Biochemist: The target is a bacterial PIN domain-containing protein: MKLISSDTNVWIDFLTIDRLDLPFKLPLIYLMNHEAIYNELVEPKGLSKKLLDLGLQGTELFEEEFFLAEVYRQRYQKLSVFDSIALAIAKHRVIPLLTGDGALRKAAKKEGVEVIGTIKLLDMLFENQIVDQIEYVECLRLFLTHNGGFIRLPTDELLKRIDQFE

The starting nanobody, numbered sequentially along its chain, is: EVQLVESGGGVVQPGGSLRLSCAASGFTFSRYVMSWVRQAPGKGPEWVSSILGFAGYTYYADSVKGRFTISRDNSKNTLYLQMNSLRPEDTALYYCAREGRFFLGLYDKSSQGTLVTVSS

Predicted complex (target, then binder):
Amino acid sequence: MKLISSDTNVWIDFLTIDRLDLPFKLPLIYLMNHEAIYNELVEPKGLSKKLLDLGLQGTELFEEEFFLAEVYRQRYQKLSVFDSIALAIAKHRVIPLLTGDGALRKAAKKEGVEVIGTIKLLDMLFENQIVDQIEYVECLRLFLTHNGGFIRLPTDELLKRIDQFE
Amino acid sequence: EVQLVESGGGVVQPGGSLRLSCAASGFTFSRYVMSWVRQAPGKGPEWVSSILGFAGYTYYADSVKGRFTISRDNSKNTLYLQMNSLRPEDTALYYCAREGRFFLGLYDKSSQGTLVTVSS
Repeated sequence: MKLISSDTNVWIDFLTIDRLDLPFKLPLIYLMNHEAIYNELVEPKGLSKKLLDLGLQGTELFEEEFFLAEVYRQRYQKLSVFDSIALAIAKHRVIPLLTGDGALRKAAKKEGVEVIGTIKLLDMLFENQIVDQIEYVECLRLFLTHNGGFIRLPTDELLKRIDQFE
Repeated sequence: EVQLVESGGGVVQPGGSLRLSCAASGFTFSRYVMSWVRQAPGKGPEWVSSILGFAGYTYYADSVKGRFTISRDNSKNTLYLQMNSLRPEDTALYYCAREGRFFLGLYDKSSQGTLVTVSS
């Protein structure tokens, strides 16, 4: 099982298409700071409990991660404290960062942290035969249909993948 | 309605102290990260300090660490910034802000700001 530091917005993407179960079928352990779980995952009601029941793992910060998050909050003025914490966990523990947020992705690149987004996670589900081609394309179409509301994904990347099978 | 109302700004000599307050209403204050941000004339916004809701962990920009103390009283829905050993470069408009959730930008509510001037 590989560890991955987690940001909120990927969960919202999968929740929006009613497939919050799918990320947790991969052989990954999703880490998130305890306070971020209880303060950012409050809507819709029960989201934090649902994610914990599915396998989201809360974690405490090491002292080094606390100070590193402080550095990142200052260095990257567009990141929230919880974004900075997620990046610090990923950097300090040498694990990938799960995010779809553009500012956090840019900061992760500058820090040499590998980023996995919503579309990449769906690709991994398909590549590991957890979802078949029909289900994969259905998920892509649902992302496309809901894009522009709570989902902010690159339309060209969604269409490219759909076109590969049609 | 979400409101943030700051107070405590003014003119002070170098080495002096000021205490800023930010009264919050219209939301569950203890569930949000709160921040102080400053903007010097002709400059962009600069993050100063943040405090987590329930656990109360604090974070500081290097330029203020050891001189400024952020705190909150969740029973009074009030955020504070104690500014000691003030320097001319601390001169700025100071405002409090609530860190946003999901697609609402970094700060989804900010106060109007209070001017702090540090000069002889």

Structural biologist: All structures and binding effects here are computational predictions, not experimental measurements.

Biochemist: Does replacing S with T at position 35 and L with T at position 52 of the nanobody improve or worsen binding?

Structural biologist: It greatly worsens predicted binding. Binder L52 rests against target E35 and F82, while binder S35 only grazes target R73. The variant has no reliable pose, so I can't separate the two replacements. The starting design remains our baseline.

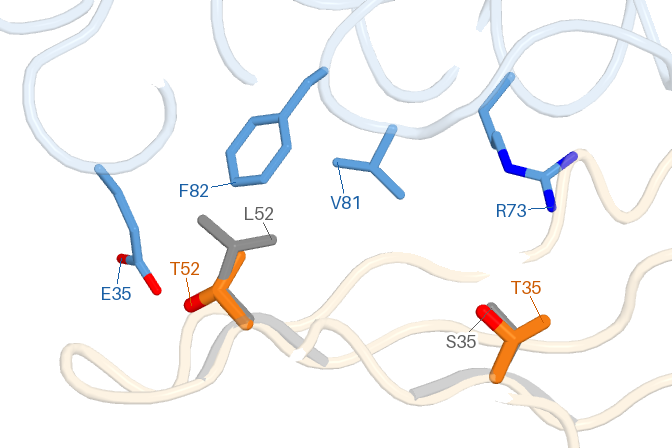
S to T at position 35 and L to T at position 52 are overlaid on the earlier pose, with old side chains gray, new ones orange, and target E35, R73, V81 and F82 blue. Dashes in these pictures mark polar contacts in a single prediction; the text counts only contacts that most of the models share.

Biochemist: How would L to P at position 52, with Y to G at position 107, change engagement with the target?

Structural biologist: It sharply weakens predicted engagement, leaving no convincing pose. Glycine cannot make the side-chain hydrogen bond from binder Y107 to target R73, and proline lacks leucine's reach toward target F82. Either loss could matter.

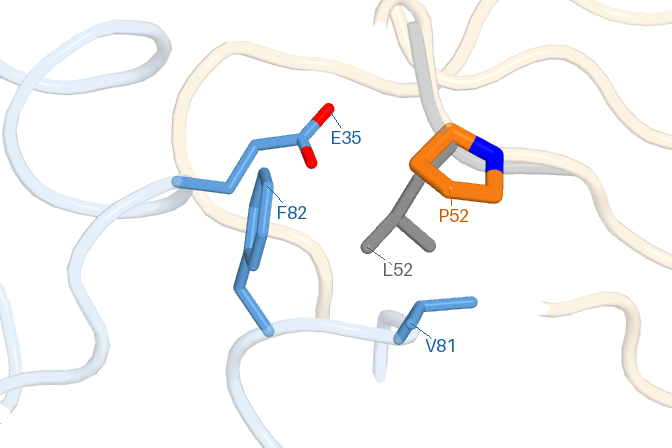
L to P at position 52 is overlaid on the earlier pose beside target E35, V81 and F82.

Biochemist: Is the variant with V to L at position 33 and T to I at position 58 a stronger or weaker binder than the baseline?

Structural biologist: A much weaker one, by prediction. Binder V33 nestles against target V81 and F82, while binder T58 just brushes target F66 and E70. Leucine might crowd a snug hydrophobic contact, but with two replacements and no dependable pose, that is conjecture.

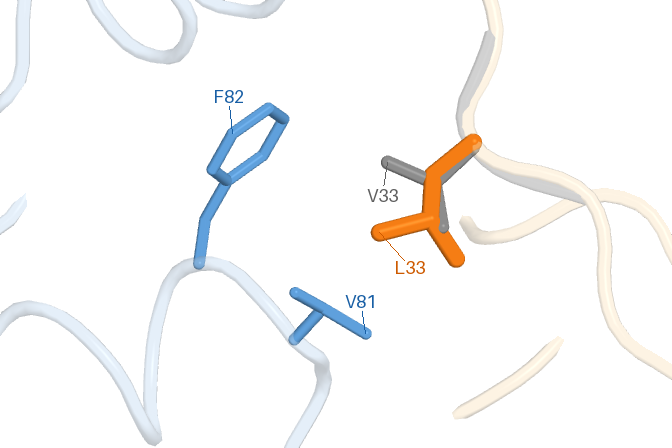
V to L at position 33 is placed on the earlier pose near target V81 and F82.

Biochemist: Does L to F at position 52, with Y to K at position 59, improve or worsen binding?

Structural biologist: It worsens modelled binding severely. Binder Y59 lies across target F66, E70 and V81. Lysine gives up that aromatic surface, while phenylalanine adds bulk near target F82. Where either new side chain settles is uncertain.

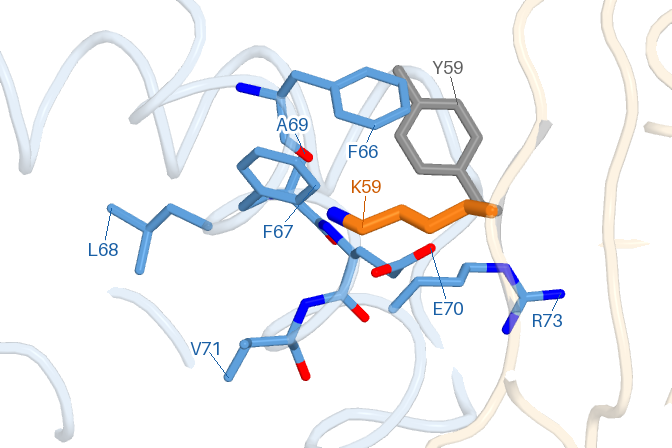
Y to K at position 59 is overlaid on the earlier pose near target F66, E70 and R73.

Biochemist: How would G to P at position 53 change engagement?

Structural biologist: On this baseline, it greatly weakens predicted engagement. Binder G53 only skims target E35, and the variant cannot be placed confidently. Proline restricts the backbone, but so slight a contact doesn't explain the result.

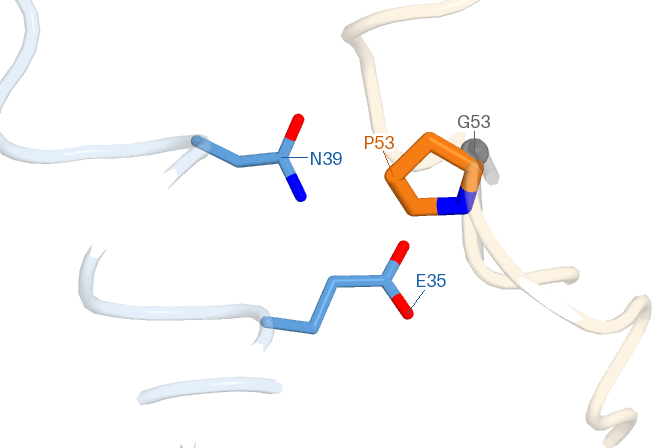
G to P at position 53 is placed on the earlier pose beside target E35 and N39.

Biochemist: Do L to I at position 52 and R to W at position 101 make a stronger or weaker binder?

Structural biologist: A far weaker one, computationally, with no trustworthy pose. Binder R101 hydrogen-bonds to the backbone of target N39, which a rigid indole may struggle to reach. Isoleucine also changes the shape facing target E35 and F82, so neither replacement takes the blame alone.

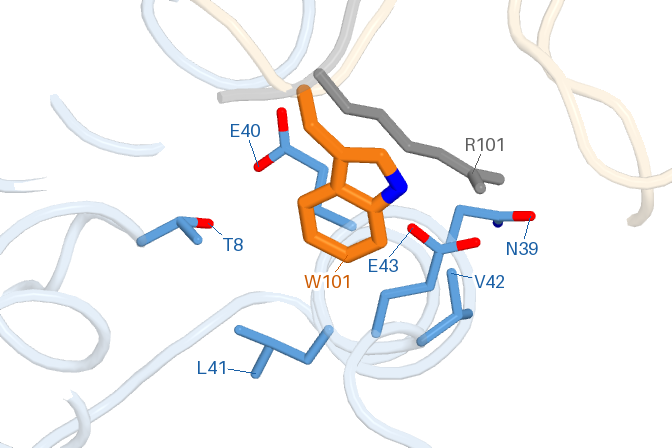
R to W at position 101 is overlaid on the earlier pose near target N39, E40 and V42.

Biochemist: Can you tell me whether L to R at position 104 improves or worsens binding?

Structural biologist: It improves predicted binding, and R104 joins the baseline. Neither side chain holds a steady target contact at this step, so contacts don't explain the gain. Perhaps a polar residue suits this loop position better than a greasy one.

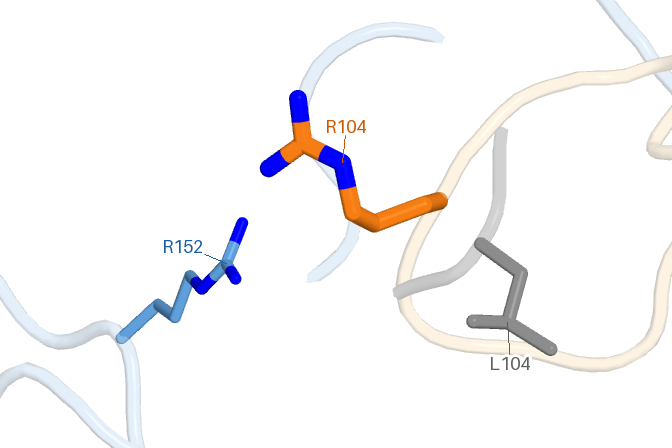
L to R at position 104 is shown with target R152.

Biochemist: How would L to H at position 106 change engagement?

Structural biologist: It weakens modelled engagement drastically. Binder L106 sits against K78 and S80 in a target loop. Histidine yields no reliable pose, and I infer that its flat, polar ring substitutes poorly for leucine's nonpolar branches.

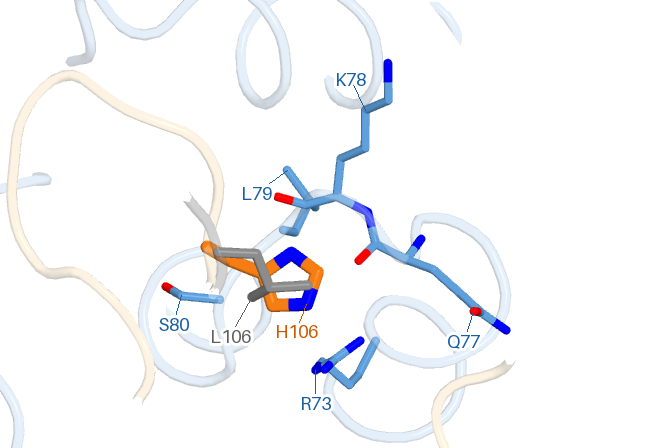
L to H at position 106 appears beside target R73, K78 and S80.

Biochemist: Is the variant with F to G at position 103 and Y to F at position 107 stronger or weaker?

Structural biologist: It is predicted to be weaker. Binder F103 covers target I12 and F150, whereas glycine merely brushes target R152. Binder F107 lacks the hydroxyl for hydrogen bonding to target R73 and hardly meets it. Hydrophobic packing and a polar link disappear together, so either could contribute.

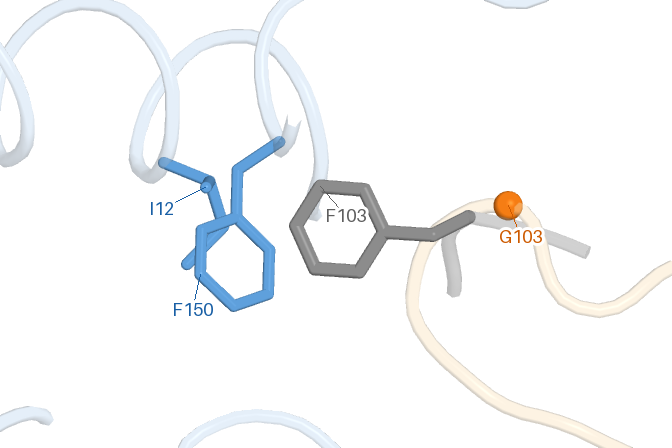
F to G at position 103 is shown with target I12 and F150.

Biochemist: Does A to D at position 55 improve or worsen binding?

Structural biologist: It greatly worsens computed binding. The backbone of binder A55 hydrogen-bonds to target E35. Aspartate would bring a negative charge close to that glutamate, so repulsion is plausible, though there is no dependable pose to confirm it.

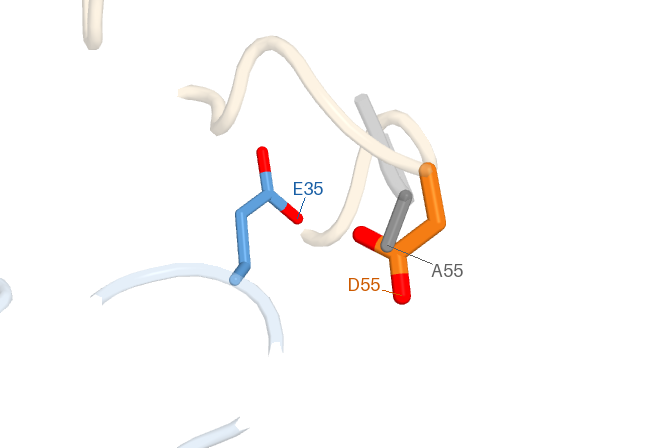
A to D at position 55 is placed on the earlier pose beside target E35.

Biochemist: How would Y to F at position 57 change engagement?

Structural biologist: It sharply weakens predicted engagement, and the pose becomes uncertain. Binder Y57 leans on target F66, which phenylalanine should also be able to do. The hydroxyl seems to matter, but the contacts don't reveal why.

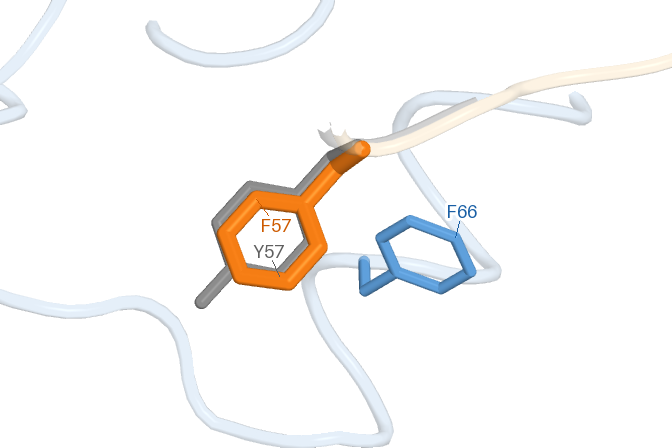
Y to F at position 57 is overlaid on the earlier pose beside target F66.

Biochemist: Does Y to F at position 107, by itself, give a stronger or weaker binder?

Structural biologist: A weaker one, by prediction. The hydrogen bond to target R73 dwindles to a glancing contact. Binder R101 and F102 gain packing against target E40 and E43, respectively, but that doesn't compensate. This step isolates the hydroxyl and suggests its bond is worth keeping.

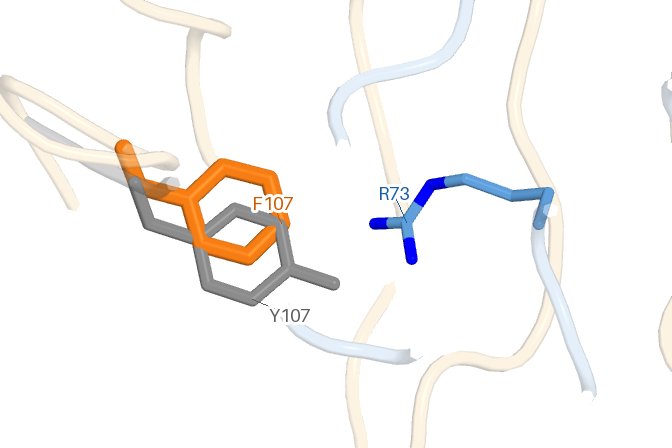
Y to F at position 107 is shown with target R73.

Biochemist: Does L to N at position 52 improve or worsen binding?

Structural biologist: It worsens predicted binding severely, leaving no convincing pose. In this baseline, binder L52 touches target E35 and V81. Asparagine is similar in size but polar, which suggests that the site prefers a nonpolar surface.

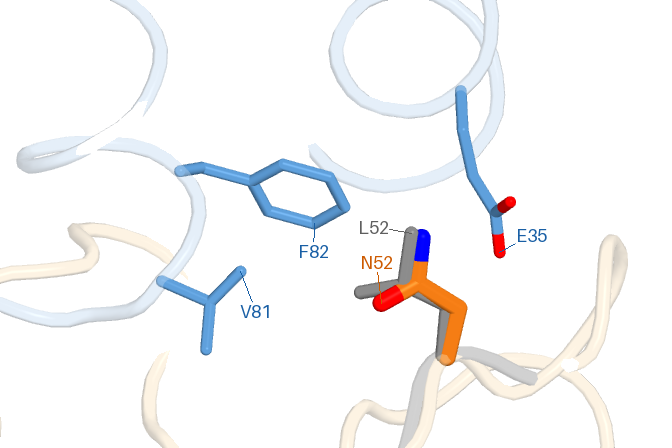
L to N at position 52 is placed on the earlier pose near target E35, V81 and F82.

Biochemist: How would Y to K at position 59 alone change engagement?

Structural biologist: It greatly weakens modelled engagement. Lysine could in principle pair with target E70, yet no reliable pose emerges. Tyrosine also covers target F66 and V81, and that hydrophobic patch probably accommodates a charge poorly. This replacement could by itself account for the earlier result with phenylalanine at binder position 52.

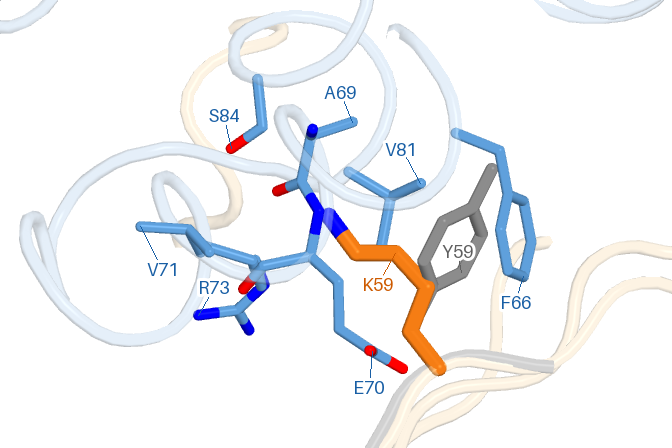
Y to K at position 59 is overlaid on the earlier pose near target F66, E70 and V81.

Biochemist: Which better describes the variant with R to T at position 104, stronger or weaker?

Structural biologist: Neither; it is expected to bind about equally, and the baseline keeps R104. Neither residue makes a steady target contact here. The earlier gain may therefore owe more to removing leucine than to adding a positive charge.

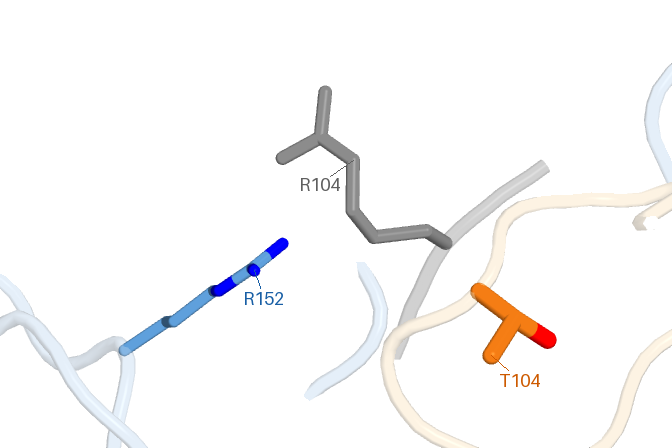
R to T at position 104 is shown with target R152.

Biochemist: On the current baseline, does G to P at position 53 improve or worsen binding?

Structural biologist: It improves predicted binding, and P53 is carried forward. Binder G53 makes a backbone hydrogen bond to target E35 here, while proline instead rests against target N39 and may steady the loop. The same replacement fares far worse in the starting design, which differs only at position 104. Its effect seems to depend on context, though the contacts don't show how the positions are linked.

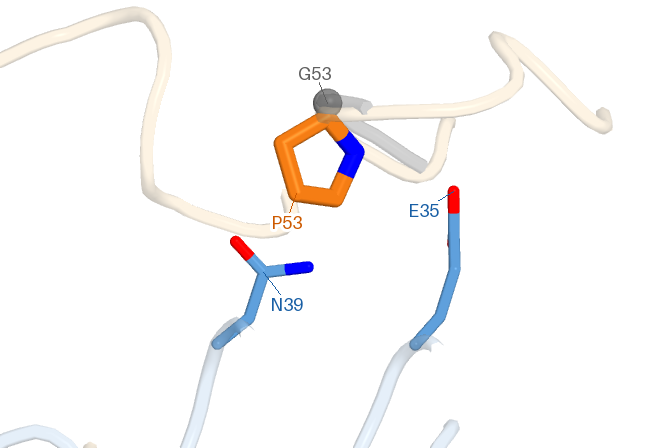
G to P at position 53 appears beside target E35 and N39.

Biochemist: How would L to Q at position 106 change engagement?

Structural biologist: It weakens computed engagement greatly. Glutamine keeps contact with target K78, touches target Q77 and hydrogen-bonds to its backbone, but loses leucine's packing against target S80. Elsewhere, binder R31 and R101 lose their hydrogen bonds to the backbones of target Y38 and N39, and R101 leaves target V42. As with histidine, a polar residue here seems to unsettle the wider interface.

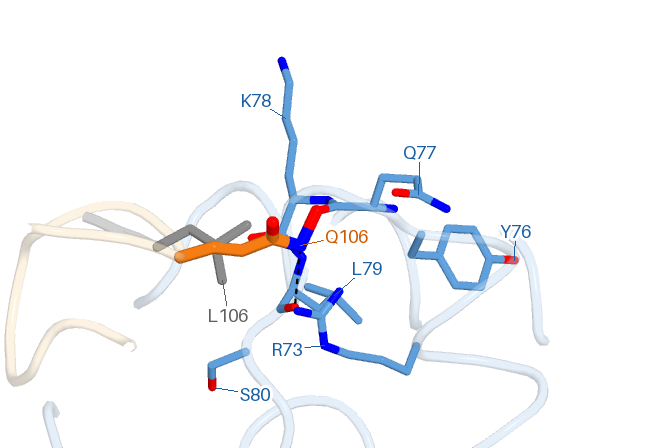
L to Q at position 106 is shown with target Q77, K78 and S80.

Biochemist: Do F to N at position 54 and Y to M at position 59 make a stronger or weaker binder?

Structural biologist: A stronger one, by prediction, and both enter the baseline. Binder F54 lies against target Y38, whereas asparagine only grazes target E35, and binder A55 loses its backbone bond to that glutamate. Binder M59 keeps tyrosine's contacts with target F66, E70 and V81 and adds A69. Flexible, uncharged methionine may fit this patch well, but neither replacement is tested alone.

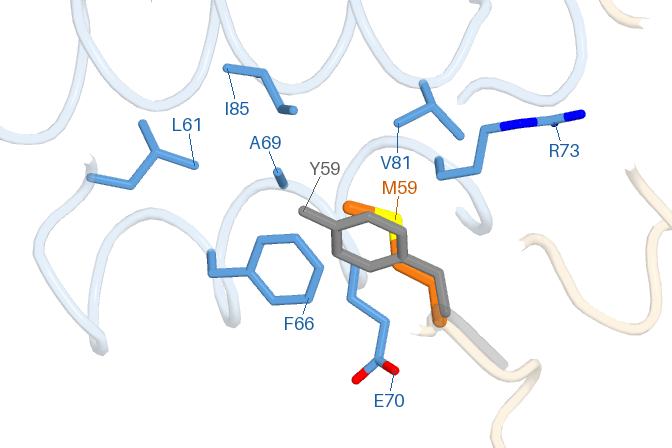
Y to M at position 59 appears among target F66, A69, E70 and V81.

Biochemist: Which design is best overall?

Structural biologist: The one combining G to P at position 53, F to N at position 54, Y to M at position 59 and L to R at position 104. Its predicted binding is far better than the starting design's, and its interface is modelled with confidence. Its sequence is: EVQLVESGGGVVQPGGSLRLSCAASGFTFSRYVMSWVRQAPGKGPEWVSSILPNAGYTMYADSVKGRFTISRDNSKNTLYLQMNSLRPEDTALYYCAREGRFFRGLYDKSSQGTLVTVSS

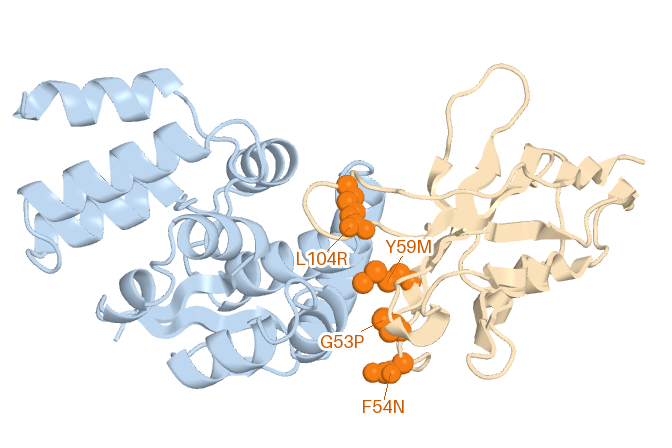
The whole final complex shows the target in pale blue and the binder in pale orange, with side chains that differ from the start as orange spheres.

Biochemist: What does this target want from a binder?

Structural biologist: The predictions favor uncharged packing against the target's helical patch of F66, V81 and F82, supplied by binder V33, L52, Y57 and M59. Every variant lacking L52 fares far worse, although only asparagine is tried alone. Binder L106 provides a nonpolar fit against target K78 and S80, while the rings of binder F102 and F103 cover the area around target I12.

Polar links surround that packing. Target R73 takes a salt bridge from binder E99 and a hydrogen bond from binder Y107. Binder K65 pairs with target E70, binder W47 and D62 meet target Q74, and binder R31 and R101 bond to the target backbone at Y38 and N39. Of these, only Y107 is probed by itself. Binder R104 reaches target E43 in the final model, though threonine does about as well on an earlier baseline, and binder P53 helps with R104 present but not with L104.

The predictions favor keeping the tyrosine hydroxyls at binder positions 57 and 107, and avoiding aspartate at 55, lysine at 59 and polar substitutes for the leucines at 52 and 106.